Scientist: How can a nanobody grip a surface of beta strands and loops, where oily side chains lie among charges and any polar group it buries needs a new partner? The target is a KTSC domain-containing protein from Roseomonas.

Target sequence: MPQLNSSAIERIEHDPGSSLLAVWFRQESGRQRGPYLFQGVPRMLYEEFARSPSPGSFYNRRIKDRFRIAAWTDDPAGASLPGP

Starting nanobody: QVQLVESGGGSVQAGGSLRLSCAASGSTLSTHIMAWFRQAPGKGREGVAVIFGSITDYDAVKGRFTISQDNAKNTLYLQMNSLKPEDTAMYYCAATVIDTSGSTYRPRYDADYWGQGTQVTVSS

This is the structural model for those sequences.
């Protein structure tokens, strides 16, 4: 399921073979920001994230600053993804 | 150690299509986060598309470009459709080793391996 009903997080995806989590954020312009690629995220944690009624809160509590990331976007660290 | 060689660039008129290829040697693409980047004259390098397993993103170019990977040929592709003059740039293939341990933020342009680039020029 590529998208969530959330104002801050636009879409999440997970690759079970590598445990890589991809997160896209919604910018105020409506354009996606990302993906931010988090390494070592267990499938079960992704499934909890995808089912969360509050994806932004879940991200801040369980994902942000807890996994290694590979940033390739031109805006990797806006207000919703502060550096370590 | 991975070596990456891009090809398929060239000149094309606006509205046209090109398909870029990136041949890899020294390791398999399936064990890396693969991406295309581009850099226009006088501009910073920007991400175009990324692929890893079932994860892809091509929204950076508003759905006009599609990244794909042929693991049997160890080759990454970028299908570029509806080309515009602003797509004129040097296009680079990049690979990042997947590390499932630790937590480290990497800078935007910090891929582990880069190709030499292939030029795409779109004329009006």
């Amino acid at each position: 399921m590529p998208q969530l009903n959330s104002s801050a997080i636009e879409r999440i995806e997970h690759d079970p073979g590598s445990s890589l989590l991809a997160v896209w954020f919604r910018q105020e312009s409506g354009r996606q920001r990302g993906p931010y690629l988090f390494q070592g995220v267990p499938r079960m944690l992704y499934e909890e994230f995808a089912r969360s009624p509050s994806p932004g809160s879940f991200y801040n509590r369980r994902i942000k600053d807890r996994f290694r990331i590979a940033a390739w976007t031109d805006d990797p660290a806006g207000a919703s993804l502060p550096g370590p | 150690q991975v070596q990456l060689v891009e090809s398929g660039g060239g000149s094309v008129q606006a509205g046209g299509s090109l398909r870029l290829s990136c041949a890899a040697s020294g390791s398999t693409l399936s064990t890396h986060i693969m991406a295309w980047f581009r850099q226009a004259p006088g501009k910073g390098r920007e991400g175009v598309a990324v692929i890893f397993g079932s994860i892809t993103d091509y929204d950076a170019v508003k759905g006009r470009f599609t990244i794909s990977q042929d693991n049997a040929k160890n080759t990454l592709y970028l299908q570029m459709n509806s080309l515009k003059p602003e797509d004129t740039a040097m296009y680079y293939c990049a690979a990042t080793v997947i590390d499932t341990s630790g937590s480290t933020y990497r800078p935007r342009y910090d891929a582990d391996y880069w190709g030499q680039g292939t030029q795409v020029t779109v004329s009006s």

Colleague: It has to match both shape and chemistry. All the structures and outcomes here are computed predictions, not measurements. Numbering runs sequentially along each chain, without an antibody scheme, and every mutation is in the binder.

Scientist: With the starting design as the running best, what does D59N/I98L do?

Colleague: It ranks about the same, so the start stays. D59N removes a charge from the binder's CDR2 loop, and I98L moves a side-chain branch in CDR3. Neither design can be placed reliably on the target, so there are no contacts to interpret.

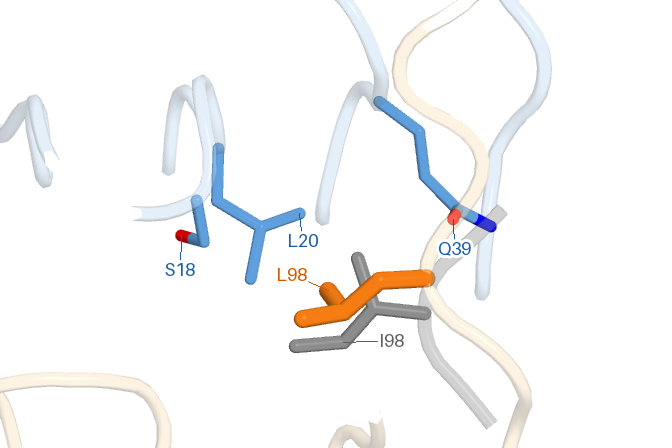
I98L is shown with target S18, L20 and Q39, with the old side chain gray, the new one orange and target residues blue. Throughout, dashed lines are the polar contacts of just the one model drawn; the discussion ignores those that don't recur across predictions.

Scientist: How about T100S/Y105R?

Colleague: The pair is predicted to be harmless but no help, and is dropped. In this candidate, binder S100 grazes target G40, while binder R105 finds no lasting partner. The start offers no dependable contacts for comparison.

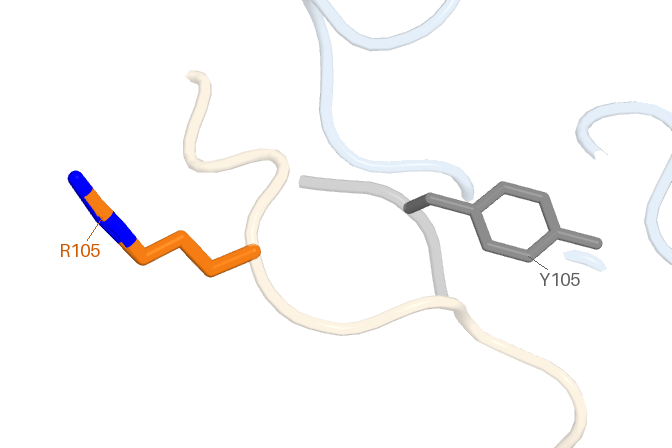
Y105R is shown with the old binder laid onto the new pose and no target residue close enough to draw.

Scientist: And T100L/P107N?

Colleague: This candidate ranks better and becomes the running best. Where the start has no settled placement, binder L100 now rests against target Q39, and binder N107 brushes target T73 and D74. Leucine adds nonpolar surface, and removing proline frees the backbone. Either could help CDR3 settle.

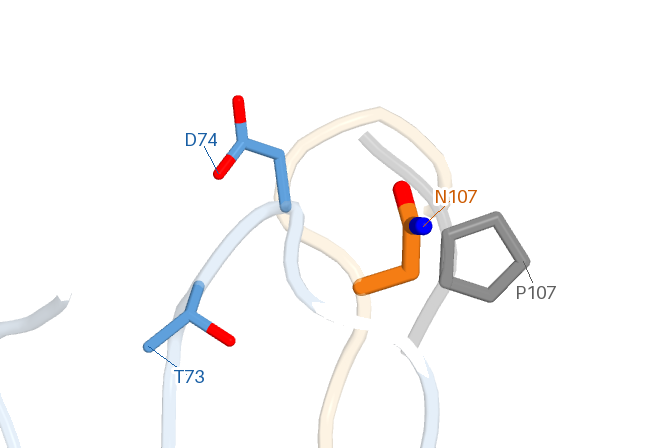
P107N is shown with target T73 and D74, the old binder laid onto the new pose.

Scientist: Building on that, what does V50W/T104M do?

Colleague: It is expected to give a stronger binder, and both mutations carry forward. Binder V50 touches only target W72, whereas the broad tryptophan ring also reaches target W24 and P35. At binder position 104, methionine keeps the backbone hydrogen bond to target A71 but loses the one to I69. Binder F37 and R108 also give up some packing. The wider reach of W50 plausibly outweighs these losses, though its effect is not isolated.

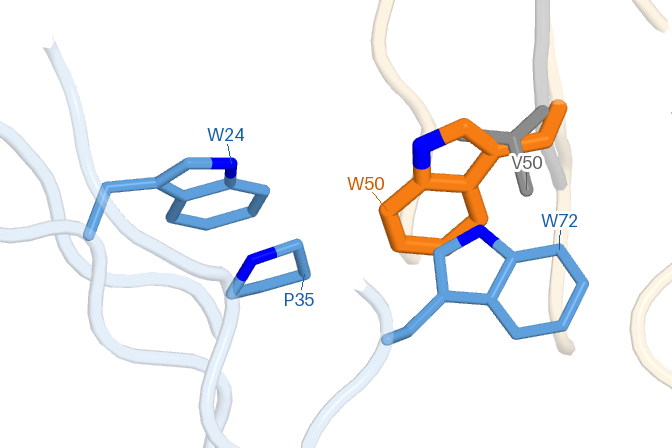
V50W is shown with target W24, P35 and W72.

Scientist: What happens with W50V/Y105R?

Colleague: It ranks far worse and is dropped. Valine gives up target W24 and P35, keeping only W72. Binder Y105 lies against target Y36 and A71, while the arginine meets A71 and L81, bringing a charge to nonpolar neighbours. Losing either aromatic ring may contribute.

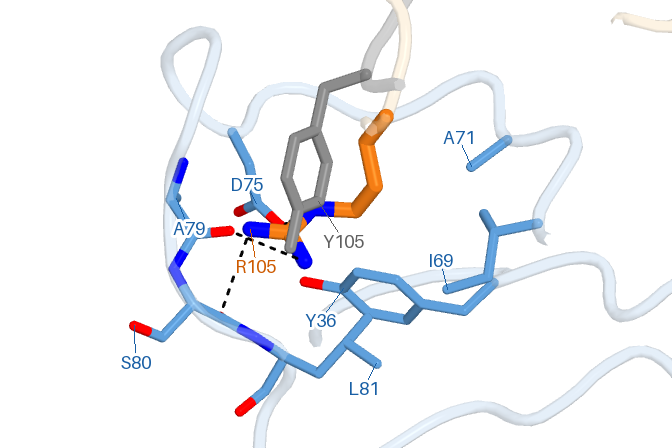
Y105R is shown with target Y36, I69, A71, D75, A79, S80 and L81.

Scientist: How does R106Y/N107L fare?

Colleague: It is predicted to be harmful, so the running best stands. Binder position 106 keeps its backbone hydrogen bonds to target A71 and T73, and tyrosine adds packing on target W72. Position 107 remains marginal. Elsewhere, despite some gains, binder W50 loses target W24 and P35, and binder I55 loses target E13. The cost may therefore lie in how CDR2 sits.

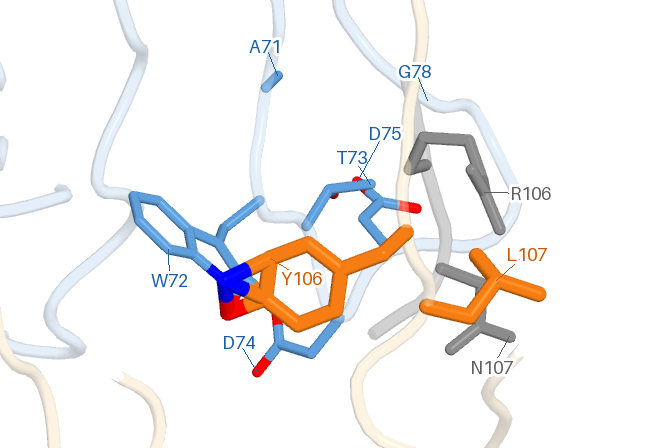
R106Y/N107L is shown with target A71, W72, T73, D74, D75 and G78.

Scientist: What about I98R/Y109L?

Colleague: That candidate is expected to be a weaker binder and is set aside. Binder I98 skims target L20, L37 and A70, whereas arginine hydrogen-bonds to target S18. Y109L removes a faint contact with target D74. The pose also shifts, so the new hydrogen bond may come at the price of a poorer overall fit.

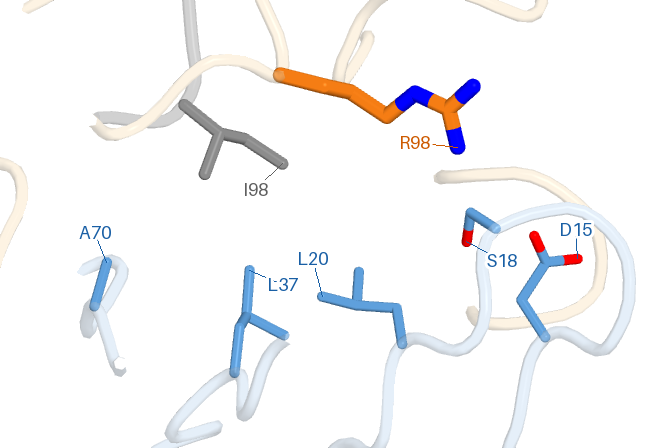
I98R is shown with target D15, S18, L20, L37 and A70.

Scientist: And W50I/M104V?

Colleague: It ranks worse, so W50 and M104 stay. Isoleucine holds target P35 and W72 but misses W24, and binder I55 loses target E13. Binder V104 adds a backbone hydrogen bond to target I69 beside the one to A71, without rescuing the candidate. Both pairs that shrink position 50 fall behind, suggesting that a large ring suits it.

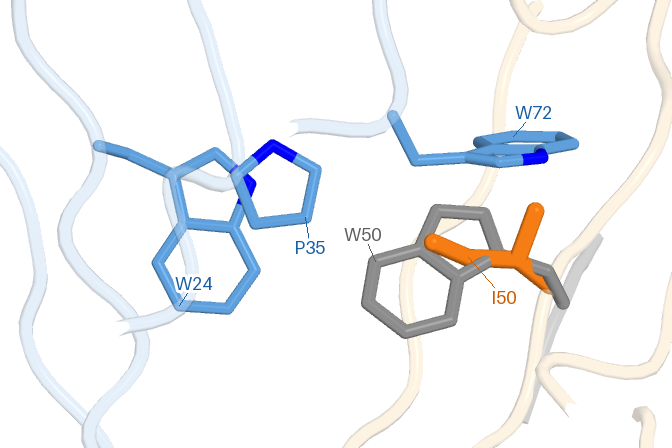
W50I is shown with target W24, P35 and W72.

Scientist: What is the prediction for Y105I/R108G?

Colleague: A weaker binder, which is not kept. Y105I trades target Y36 for L81 while retaining A71. Binder R108 lies on target W72 and forms a salt bridge with target D74. Glycine loses both, keeping only the backbone hydrogen bond to target T73. Binder D59 also ends up near target D74, so repulsion may replace attraction there.

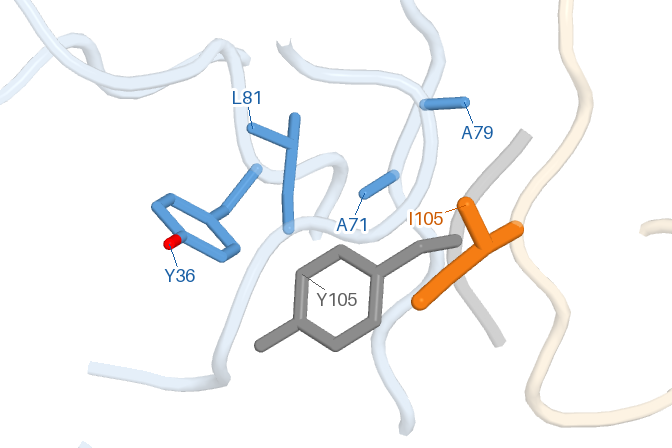
Y105I is shown with target Y36, A71, A79 and L81.

Scientist: How does I55V/S103M compare?

Colleague: It ranks worse and is discarded. Binder I55 covers target E13, H14, D15 and A22, and valine, one carbon smaller, no longer reaches A22. S103M exchanges a light touch on target I69 for packing on A70. A less well filled space at position 55 is one plausible cause.

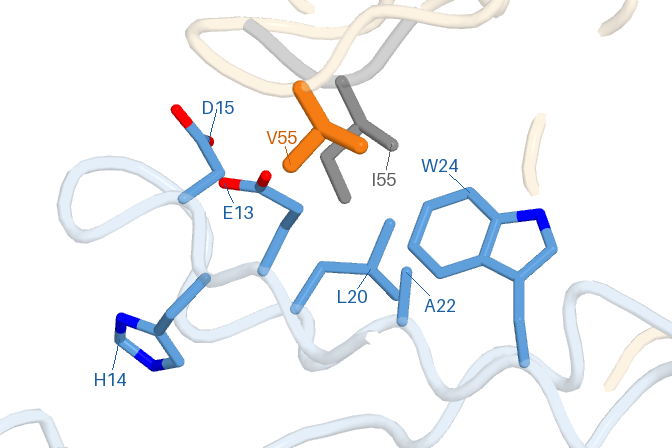
I55V is shown with target E13, H14, D15, L20, A22 and W24.

Scientist: What does F52Y/R108E do?

Colleague: It is predicted to be very harmful, and the running best stays. Either ring at binder position 52 sits against target S18 and L20. Glutamate at 108, however, puts a negative charge beside target D74 in place of the salt bridge, and loses target W72 and T73. Binder R106 also loses its backbone hydrogen bond to target A71. Repulsion that loosens this stretch of CDR3 seems the likeliest explanation.

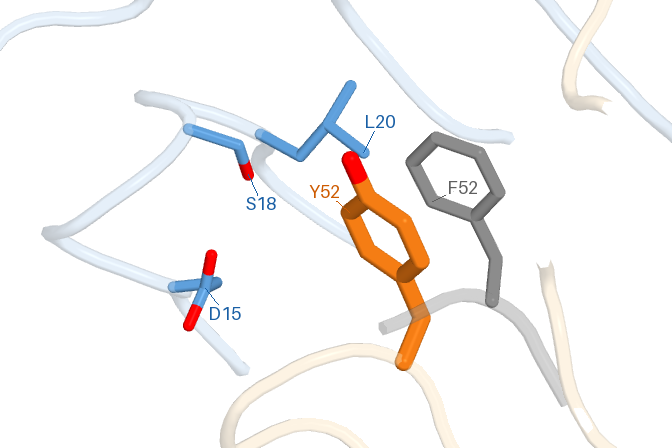
F52Y is shown with target D15, S18 and L20.

Scientist: And L100H/G102Y?

Colleague: The ranking is about level, so neither is adopted. Histidine replaces leucine's packing on target Q39 with a hydrogen bond. Binder G102 only skims target R68 and I69, while Y102 bonds to target Q39 through its backbone. New hydrogen bonds can yield little, since they replace bonds to water. Binder Y105 loses target Y36 here, suggesting that contact is dispensable.

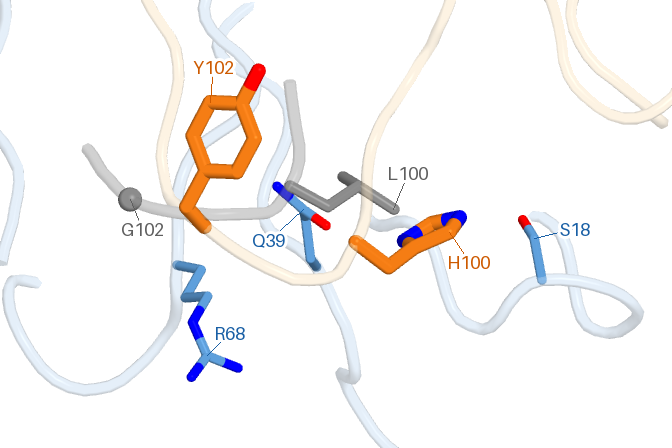
L100H/G102Y is shown with target S18, Q39 and R68.

Scientist: What about T56S/D57P?

Colleague: Expect a far weaker binder, so both are dropped. Serine preserves position 56's backbone hydrogen bond to target R11. Binder D57 makes a salt bridge with target R11, and both hydrogen-bonds to and leans on target W24. Proline, with no charge or polar side chain, only grazes them. That loss probably dominates, although proline may also strain the backbone.

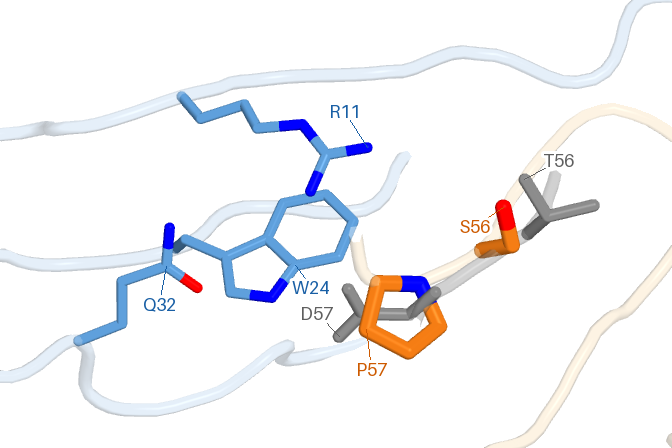
T56S/D57P is shown with target R11, W24 and Q32.

Scientist: How does S54P/Y109K come out?

Colleague: It ranks worse and is left behind. Binder S54 hydrogen-bonds to the backbone of target H14, and to target D15 through both its backbone and its side chain. Proline has neither a hydroxyl nor an amide hydrogen, and merely rests on D15. Y109K removes a slight contact with target D74, but the lost hydrogen bonds look more costly.

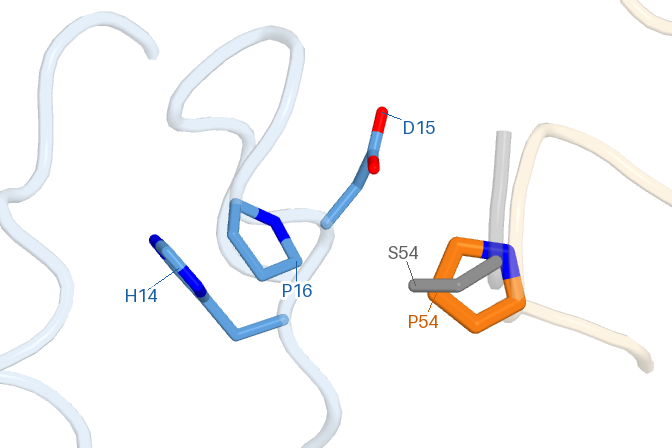
S54P is shown with target H14, D15 and P16.

Scientist: And D57Y/L100N?

Colleague: This pair is predicted to be harmful and is not kept. Tyrosine packs against target W24 and P35, but forfeits the salt bridge to R11 and the hydrogen bond to W24. Binder W50 loses those same two packing partners, as though the rings compete for one surface. Binder N100, meanwhile, has only glancing contact with target Q39 and R68, in place of leucine's packing.

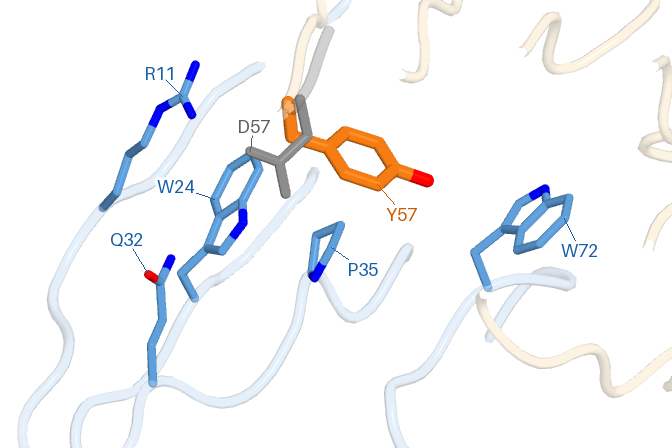
D57Y is shown with target R11, W24, Q32, P35 and W72.

Scientist: What happens with S101D/S103G?

Colleague: It is predicted to be harmless, with no gain, so the running best stands. Binder S101 makes a backbone hydrogen bond to target R68, whereas aspartate only brushes that residue and forms no salt bridge, despite the opposite charge. Binder position 103 hardly meets target I69 either way. Neither serine appears essential.

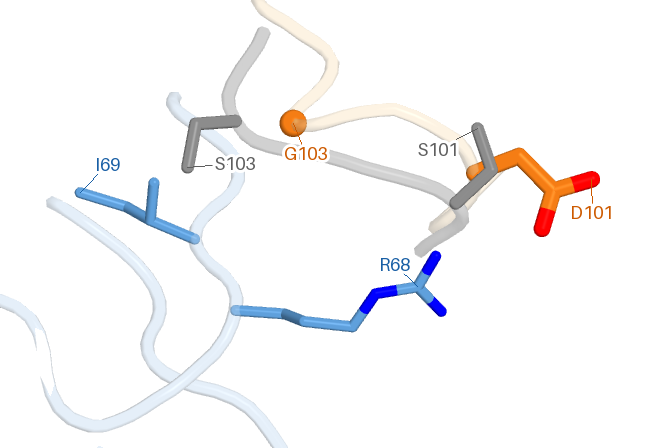
S101D/S103G is shown with target R68 and I69.

Scientist: How about I55L/A111P?

Colleague: It ranks better and becomes the running best. Leucine keeps isoleucine's contacts with target E13, H14, D15 and A22, and its different branching adds L20. Binder position 111 has no stable target contact before or after, though proline might stiffen CDR3. In that loop, G102 gains a backbone hydrogen bond to target Q39, and M104 gains one to target I69, plus packing on A70. Either mutation could be responsible.

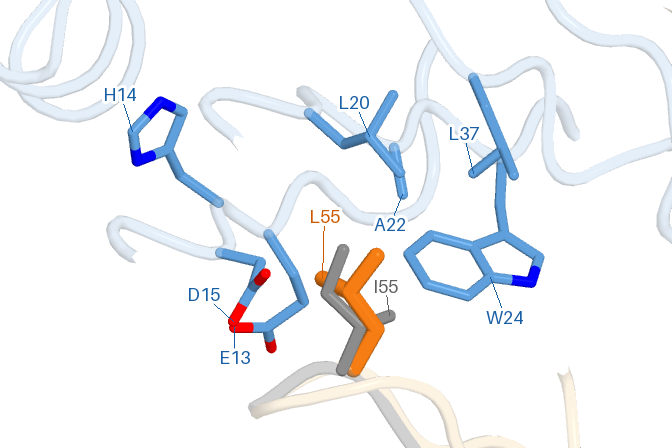
I55L is shown with target E13, H14, D15, L20, A22, W24 and L37.

Scientist: What does L29I/S54T do?

Colleague: It ranks about the same and is not adopted. Binder position 29, in CDR1, has no regular target partner with either residue. Threonine at 54 retains serine's hydrogen bonds to target H14 and D15, which suggests that either small hydroxyl residue serves.

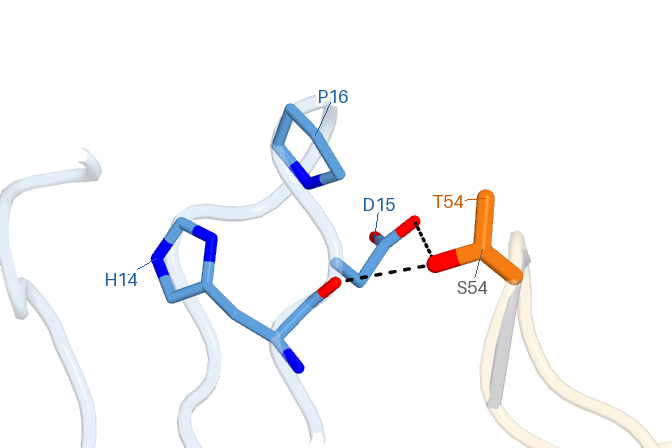
S54T is shown with target H14, D15 and P16.

Scientist: Which design is best overall?

Colleague: The one carrying V50W/I55L/T100L/T104M/P107N/A111P. It ranks far better than the start, although its predicted interface is only moderately confident.

Final sequence: QVQLVESGGGSVQAGGSLRLSCAASGSTLSTHIMAWFRQAPGKGREGVAWIFGSLTDYDAVKGRFTISQDNAKNTLYLQMNSLKPEDTAMYYCAATVIDLSGSMYRNRYDPDYWGQGTQVTVSS

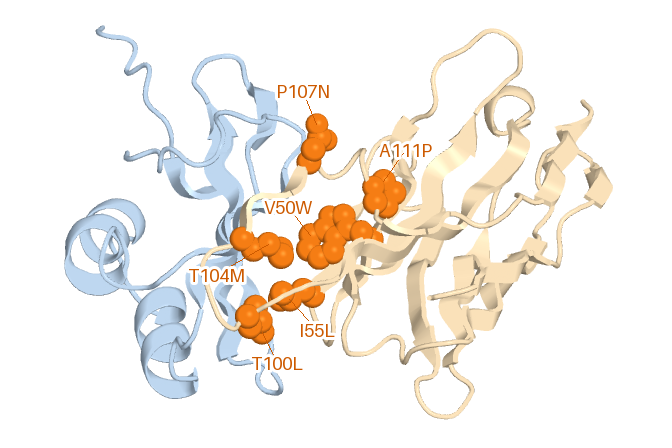
The final complex is shown with the target pale blue, the binder pale orange and side chains that differ from the start as orange spheres.

Scientist: So what does this target want from a binder?

Colleague: The predictions favor a grip shared by CDR2 and CDR3, though paired mutations make each preference an inference. In CDR2, they favor tryptophan at 50 over target P35 and W72, a small hydroxyl residue at 54 for target H14 and D15, leucine at 55 reaching target L20 and A22, and aspartate at 57 for target R11 and W24. Binder F52 adds packing on target S18 and L20.

In CDR3, the backbone at 104, 106 and 108 pairs with the target strand at I69, A71 and T73. Arginine is favored at 108, beside target W72 and D74. Tyrosine stays at 105 against target A71, and either leucine or histidine at 100 can meet target Q39.

The predictions argue against smaller side chains at binder 50 or 55, proline at 54 or 57, a bulky ring at 57, and glycine or a negative charge at 108. Extra contacts tend not to pay when they displace this packing and polar pairing.